# Point mutations in a minibinder against a DUF5680 protein

A tryptophan on a strand stood out among the mostly helical and loop residues of the binding site on the target, a DUF5680 domain-containing protein from the Terrabacteria group. All structures and outcomes below were computed, and remain plausible predictions untested by experiment.

Target sequence: MNHELSAFLCEAKKKTYANQSAKKLNPSREGAVDYEYSHGQMLYHDTYFGGTRFMGEEVVYRNDQTPVWGMNYYGIMLEESLTNEVFNQVLHPALMLVGSDDMLPVRGPREWRIGDYRYEFQVNGQLELFEGEERIFKGDRVVYILKCHGGTIQK

Starting minibinder, 91 residues: NEEFMQRVQPAFVDLMEGIEENGAQYAFAQVQGQMFIYIDNEEYDKAKEFANQVIAEAPEELKPKLEKFRKNFLEALEEHLAEEAAEEAQQ

Here is the predicted structure of the unmutated complex.
Amino acid sequence: MNHELSAFLCEAKKKTYANQSAKKLNPSREGAVDYEYSHGQMLYHDTYFGGTRFMGEEVVYRNDQTPVWGMNYYGIMLEESLTNEVFNQVLHPALMLVGSDDMLPVRGPREWRIGDYRYEFQVNGQLELFEGEERIFKGDRVVYILKCHGGTIQK
Amino acid sequence: NEEFMQRVQPAFVDLMEGIEENGAQYAFAQVQGQMFIYIDNEEYDKAKEFANQVIAEAPEELKPKLEKFRKNFLEALEEHLAEEAAEEAQQ
């Protein structure tokens, strides 16, 4: 279960949120942006709202459409003029590294650097129950923060 | 530039696909980040030269994937520039 789920999450996240060119679905709720990815018996769905300040959720379903895992997140660009630069040059490349280290495969690696930027991700717990914080620095200054938490879903 | 970045993202996803070695994954993420720096600054000649340099310095086993990436990147750039020229001609 956890190995299969971890591998699926790495695949789905690379195909969807790290790849902002992925085809968007019709919104599931007013004001939302939705992405979906399926492989084998599992379906991943990400729904989010906003841009420079955003919130969203990711859910994994099995083929019988039973939700089995989820994560909520809230992110904020602390310097809004840097939004496109930070997302395109730093965040998206960092998120393509999901699963490349020993971090839970829910965001990017523990640390990654490009130019004057540093991406950091810290997580406590396991896929069954976790919380995490993602930060991007320009020099010594924090310019982006995201907080997340999630775990398995059971009826 | 947002449209061009969306057009080129599949090339980066394809580049990362099937790469299991962590050092190579990190190197390709660096390529992505640096290419977007050049794109954001509209320094397209520098982006092309950087792609050539990355291929020249890469291990032989990775060159085919990087050459495919360069081809896909250059095609996306050409389409983007053609669309900008067409839009300017309509004004």

Each candidate carried one binder mutation and was compared with the parent sequence, the best design at that point. Mutations were carried forward only where stated.

## 1. Q25M

Q25M had no expected effect on affinity. On the binder's second helix, methionine kept glutamine's contact with target S100 and reached target L97, while binder Y26 gained a hydrogen bond to S100. These additions brought no evident net benefit.

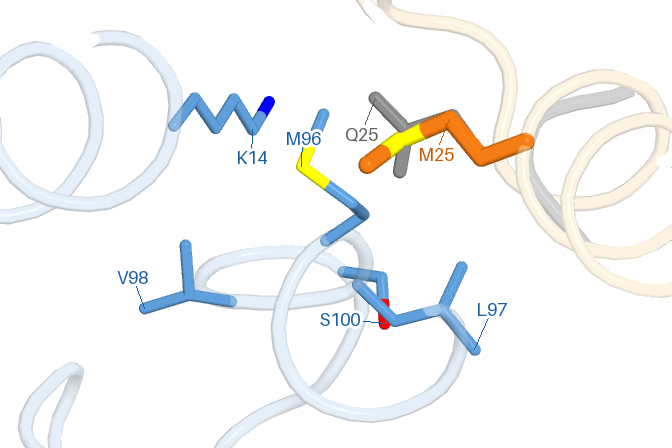
Q25M near target L97 and S100, with the old side chain gray, the new one orange and target residues blue. Here and below, any dashes link polar atoms that lie close in one sampled model; the discussion ignores those that don't recur across predictions.

## 2. Q30F

Candidate Q30F showed a large loss of predicted affinity. Glutamine had rested against target W112 and hydrogen-bonded to the backbone of target R113. Phenylalanine cannot make that bond, which may explain why the candidate could not be placed reliably.

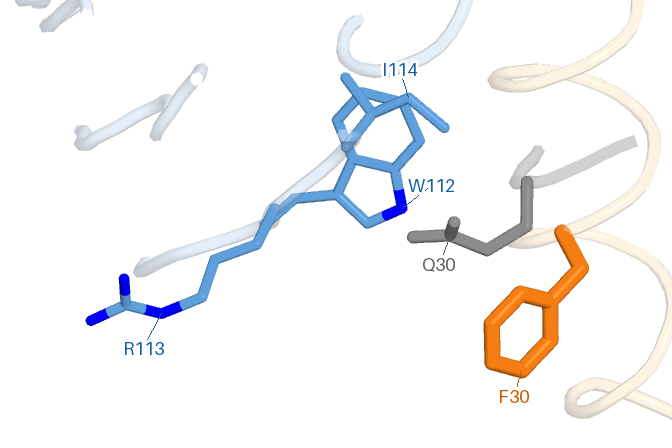
Q30F laid onto the parent's pose, beside target W112, R113 and I114.

## 3. F36I

For F36I, the prediction was worse binding. The phenylalanine had lain against target N88 and Q89, whereas the isoleucine candidate's position was uncertain. A shorter, branched side chain probably covered this stretch of helix less well.

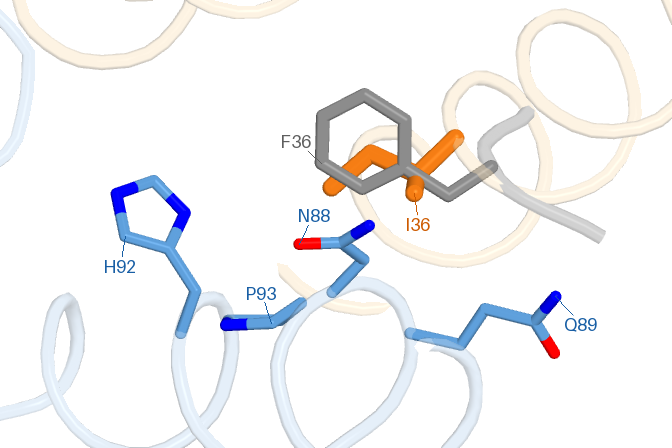
F36I beside target N88, Q89, H92 and P93.

## 4. E17D

The E17D mutation increased the binder's modelled affinity. In a binder loop, glutamate had only grazed target K15, but aspartate formed a salt bridge with it, suggesting that the shorter side chain positioned the charge better. Binder V13 also met K15, and binder Y26 hydrogen-bonded to target S100. E17D entered the parent sequence.

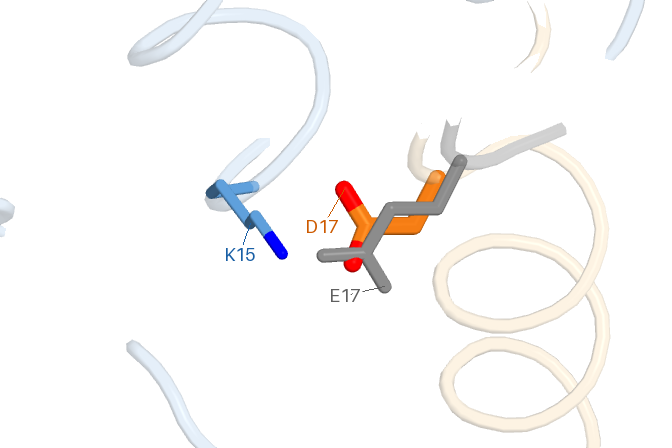
E17D beside target K15.

## 5. A29V

The computed verdict on A29V was unfavorable. Valine touched the same target residues as alanine, P93, L97 and W112, but binder V13 lost contact with target K15 and N19. Extra bulk in this hydrophobic patch may have displaced the binder's first helix.

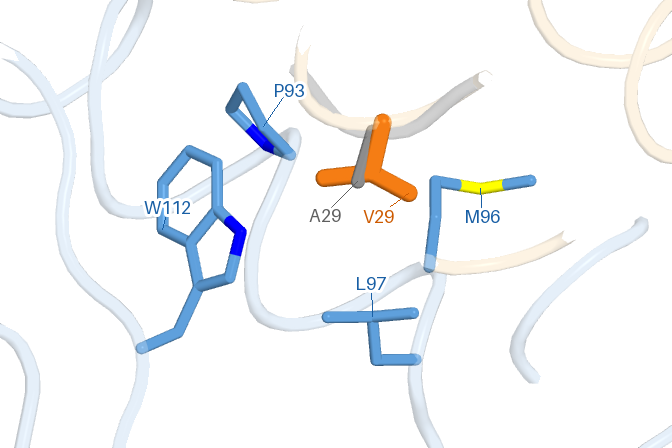
A29V among target P93, M96, L97 and W112.

## 6. Q9V

The Q9V candidate was expected to bind far less tightly than the parent sequence. This first-helix position switched from target A18 to target Y17. Binder V13, Y26 and I37 lost interactions with target N19, S100 and I114, respectively, suggesting that the branched valine disturbed the seating of both helices.

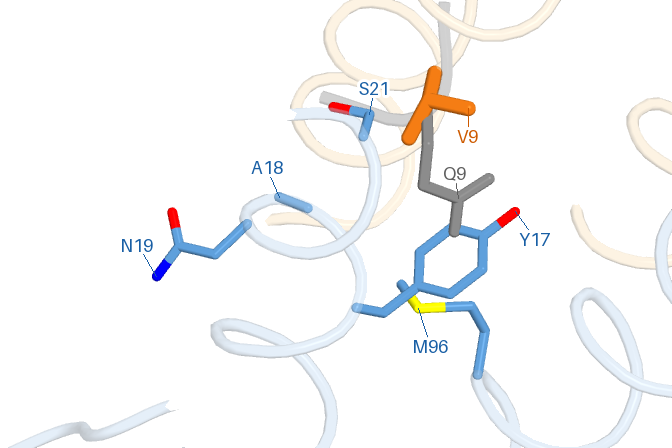
Q9V near target Y17, A18 and N19.

## 7. D40S

The predicted effect of D40S on affinity was strongly detrimental. Aspartate on the second helix had hydrogen-bonded to target Q89, and no dependable binding arrangement emerged with serine. Its short, neutral side chain was probably a poor substitute for the carboxylate.

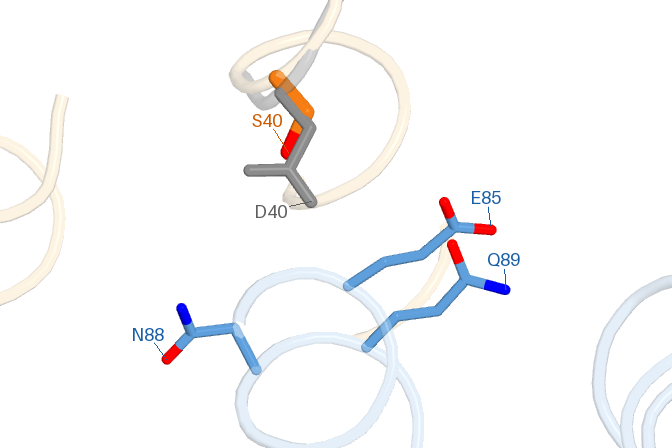
D40S beside target E85, N88 and Q89.

## 8. Q32W

Candidate Q32W suffered a large loss of computed affinity. Glutamine had sat against target P93, but with tryptophan the complex was poorly defined. The large ring may not have fitted between the binder's second helix and the target.

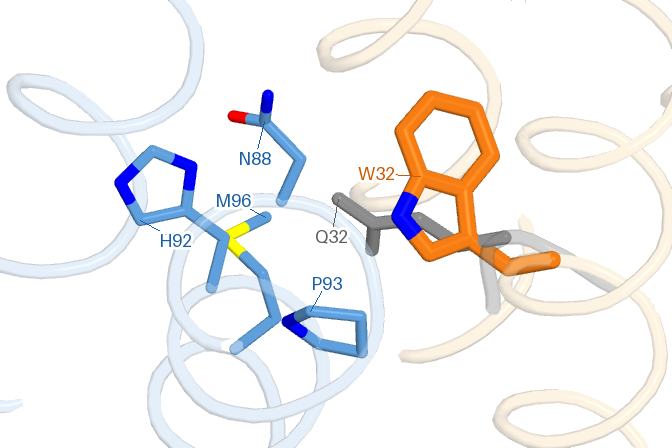
Q32W near target N88, H92, P93 and M96.

## 9. D40H

For D40H, the prediction was much worse binding. Replacing the aspartate bonded to target Q89 again left the binder's placement unresolved. Since serine and histidine can both form hydrogen bonds, aspartate's charge or geometry appeared to matter more than polarity alone.

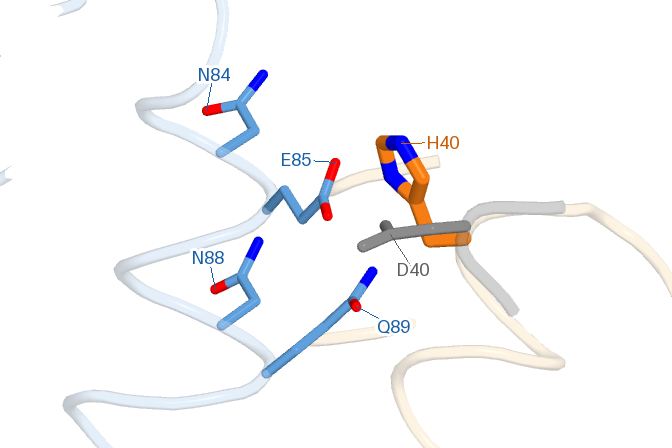
D40H near target N84, E85, N88 and Q89.

## 10. Q25M

In the parent sequence containing D17, Q25M decreased modelled affinity. Glutamine had brushed target K14, L97 and S100. Methionine pressed against the latter two, and binder Y26 against S100. The hydrogen bond from Y26 gained in candidate 1 was already present here, perhaps leaving nothing to offset the cost of losing a polar side chain.

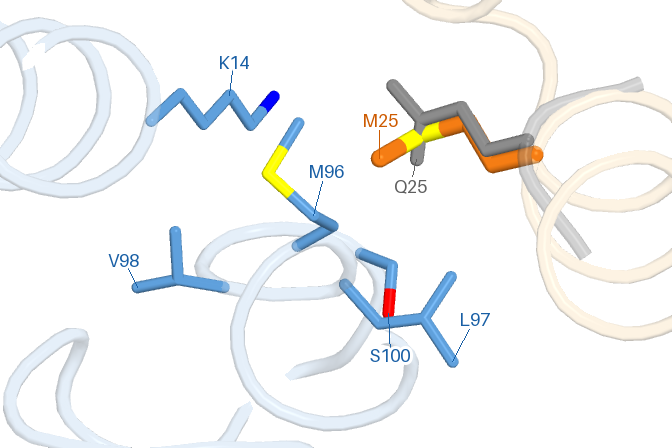
Q25M near target K14, L97 and S100.

## 11. Q25H

The computed verdict on Q25H was unfavorable. Histidine replaced glutamine's light contacts with a hydrogen bond to target S100. Binder Y26 lost its own bond to S100 and met target P109, binder V13 moved from target N19 to A18, and binder D17 lost its salt bridge. These losses apparently outweighed the gains.

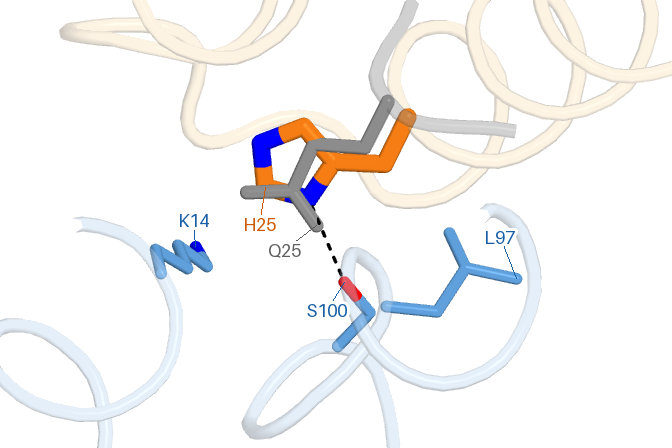
Q25H beside target K14, L97 and S100.

## 12. Q32S

The Q32S candidate was expected to bind far more weakly than the parent sequence. No trustworthy complex emerged, and serine may have been too short to replace glutamine against target P93. Together with Q32W, this suggested a preference for intermediate size.

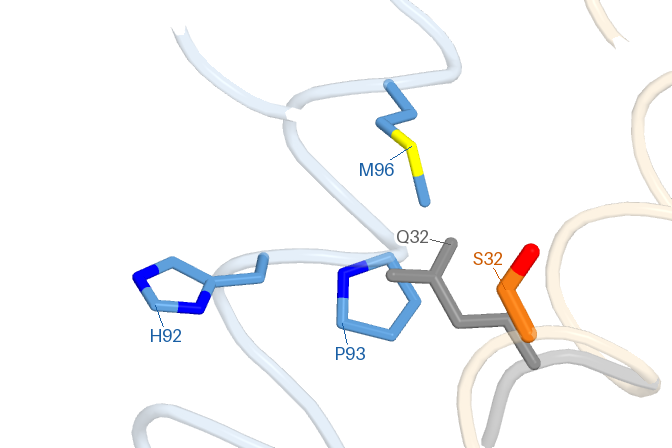
Q32S near target H92, P93 and M96.

## 13. F12S

F12S was severely detrimental to predicted affinity. Phenylalanine had only skimmed target M96, so its interface contact did not explain why the serine candidate lacked a well-defined placement. The ring may instead have supported the binder's own fold.

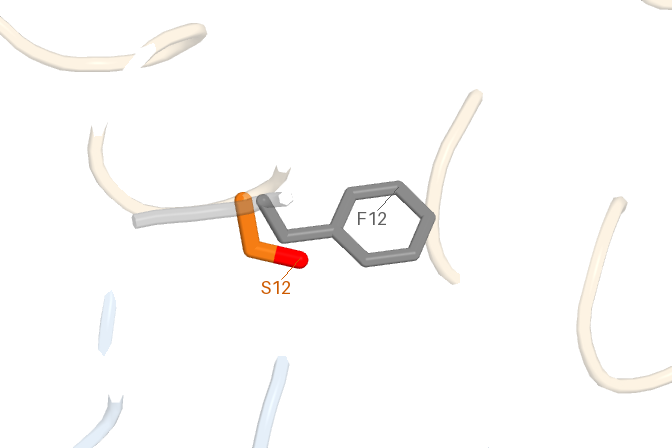
F12S, with no target residue close enough to be drawn.

## 14. E2T

Candidate E2T showed a loss of predicted affinity. Glutamate near the start of the first helix had lightly touched target N84, whereas threonine had no consistent partner. The cost may have been indirect, as binder V13 left target K15 and binder Y26 lost its hydrogen bond to target S100.

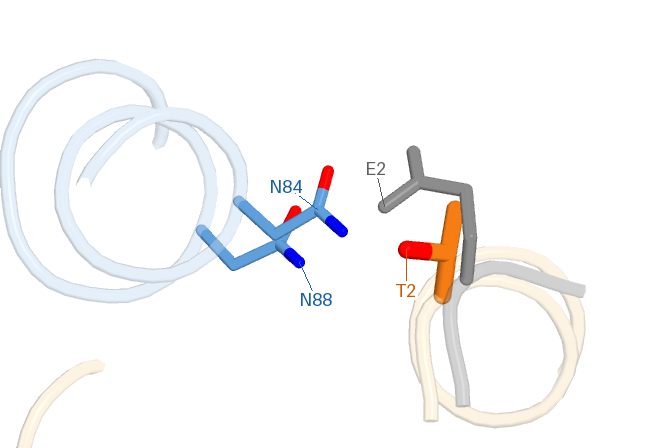
E2T near target N84 and N88.

## 15. Q6K

For Q6K, the prediction was far worse binding. Lysine made fuller contact with target Q20 than glutamine had. However, binder V13 traded target K15 and N19 for A18, and binder Y26 lost its hydrogen bond to target S100. The longer, positively charged side chain may have shifted the first helix unfavorably.

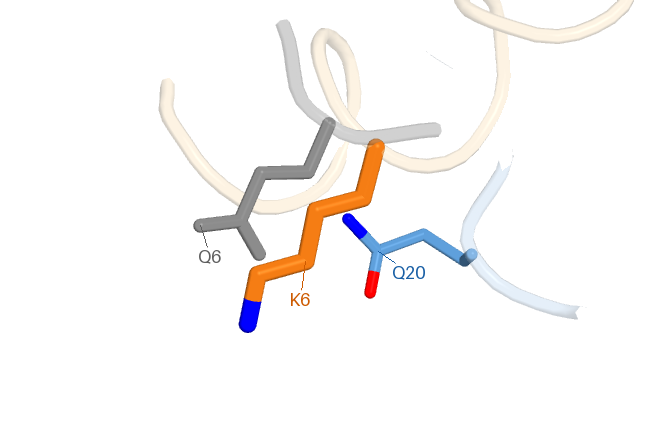
Q6K beside target Q20.

## 16. P10G

The P10G mutation greatly increased modelled affinity. Proline had grazed target N19, and glycine only grazed target A18 and Q20. Next to it, binder Q9 gained hydrogen bonds to target N88 and H92. Binder V13 moved from target N19 to A18, and binder M5 left N88.

Proline restricts the backbone and lacks the amide hydrogen used in helical bonding, so its removal plausibly let the first helix settle with Q9 better placed. P10G joined E17D in the parent sequence.

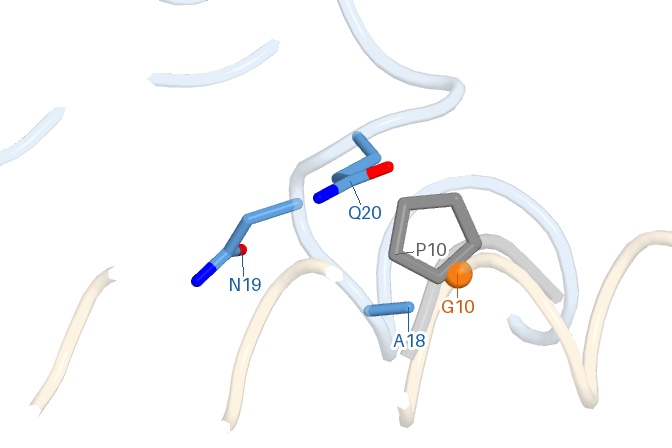
P10G near target A18, N19 and Q20.

## 17. M16F

The computed verdict on M16F was favorable. Like methionine, phenylalanine lay against target M96, and its rigid ring may have fitted that hydrophobic surface better. Binder N22 and Y26 gained packing against target S100, and binder Q25 hydrogen-bonded to target K14. The mutation was retained.

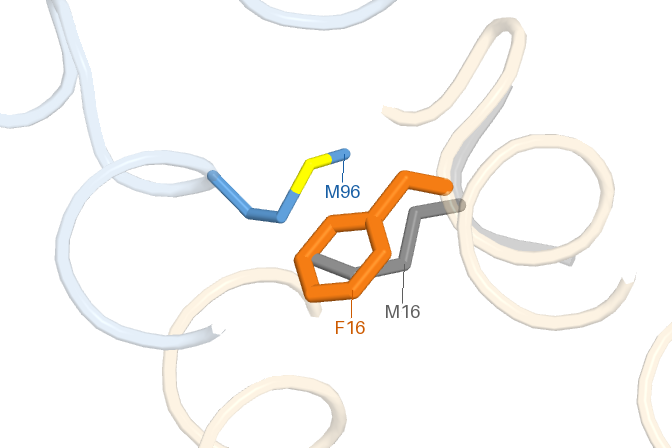
M16F beside target M96.

## The final design and the target's preferences

The best design combined P10G, M16F and E17D. It was predicted to bind far better than the starting sequence, with a confidently modelled interface.

Final sequence: NEEFMQRVQGAFVDLFDGIEENGAQYAFAQVQGQMFIYIDNEEYDKAKEFANQVIAEAPEELKPKLEKFRKNFLEALEEHLAEEAAEEAQQ

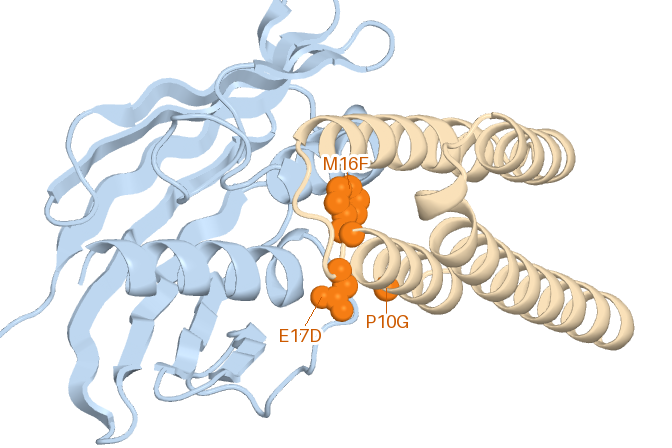
The whole final complex, with the target pale blue, the binder pale orange and side chains differing from the start as orange spheres.

On the binder's second helix, the predictions favored a close fit to the hydrophobic patch of target P93, L97 and W112. This came from aromatic Y26, small A29 and medium-sized Q32, with Q30 bonding to the backbone of target R113. Further along, they favored aromatic F36 and the carboxylate of D40 against target Q89. Glutamine was preferred at binder position 25, where it finally reached target K14.

On the first helix and adjoining loop, the predictions favored Q9 for hydrogen bonding to target N88 and H92, glycine over proline at position 10, and V13 against target K15. Phenylalanine at position 16 suited target M96, and a short acidic side chain at 17 suited K15. Binder E2, Q6 and F12 were better kept, despite their faint contacts when tested.

The predictions argued against adding bulk at binder positions 29 and 32, shrinking 12, 32 or 36, placing hydrophobic residues at 9 or 30, and replacing the aspartate at 40. They also disfavored gaining a local contact at the expense of established ones elsewhere.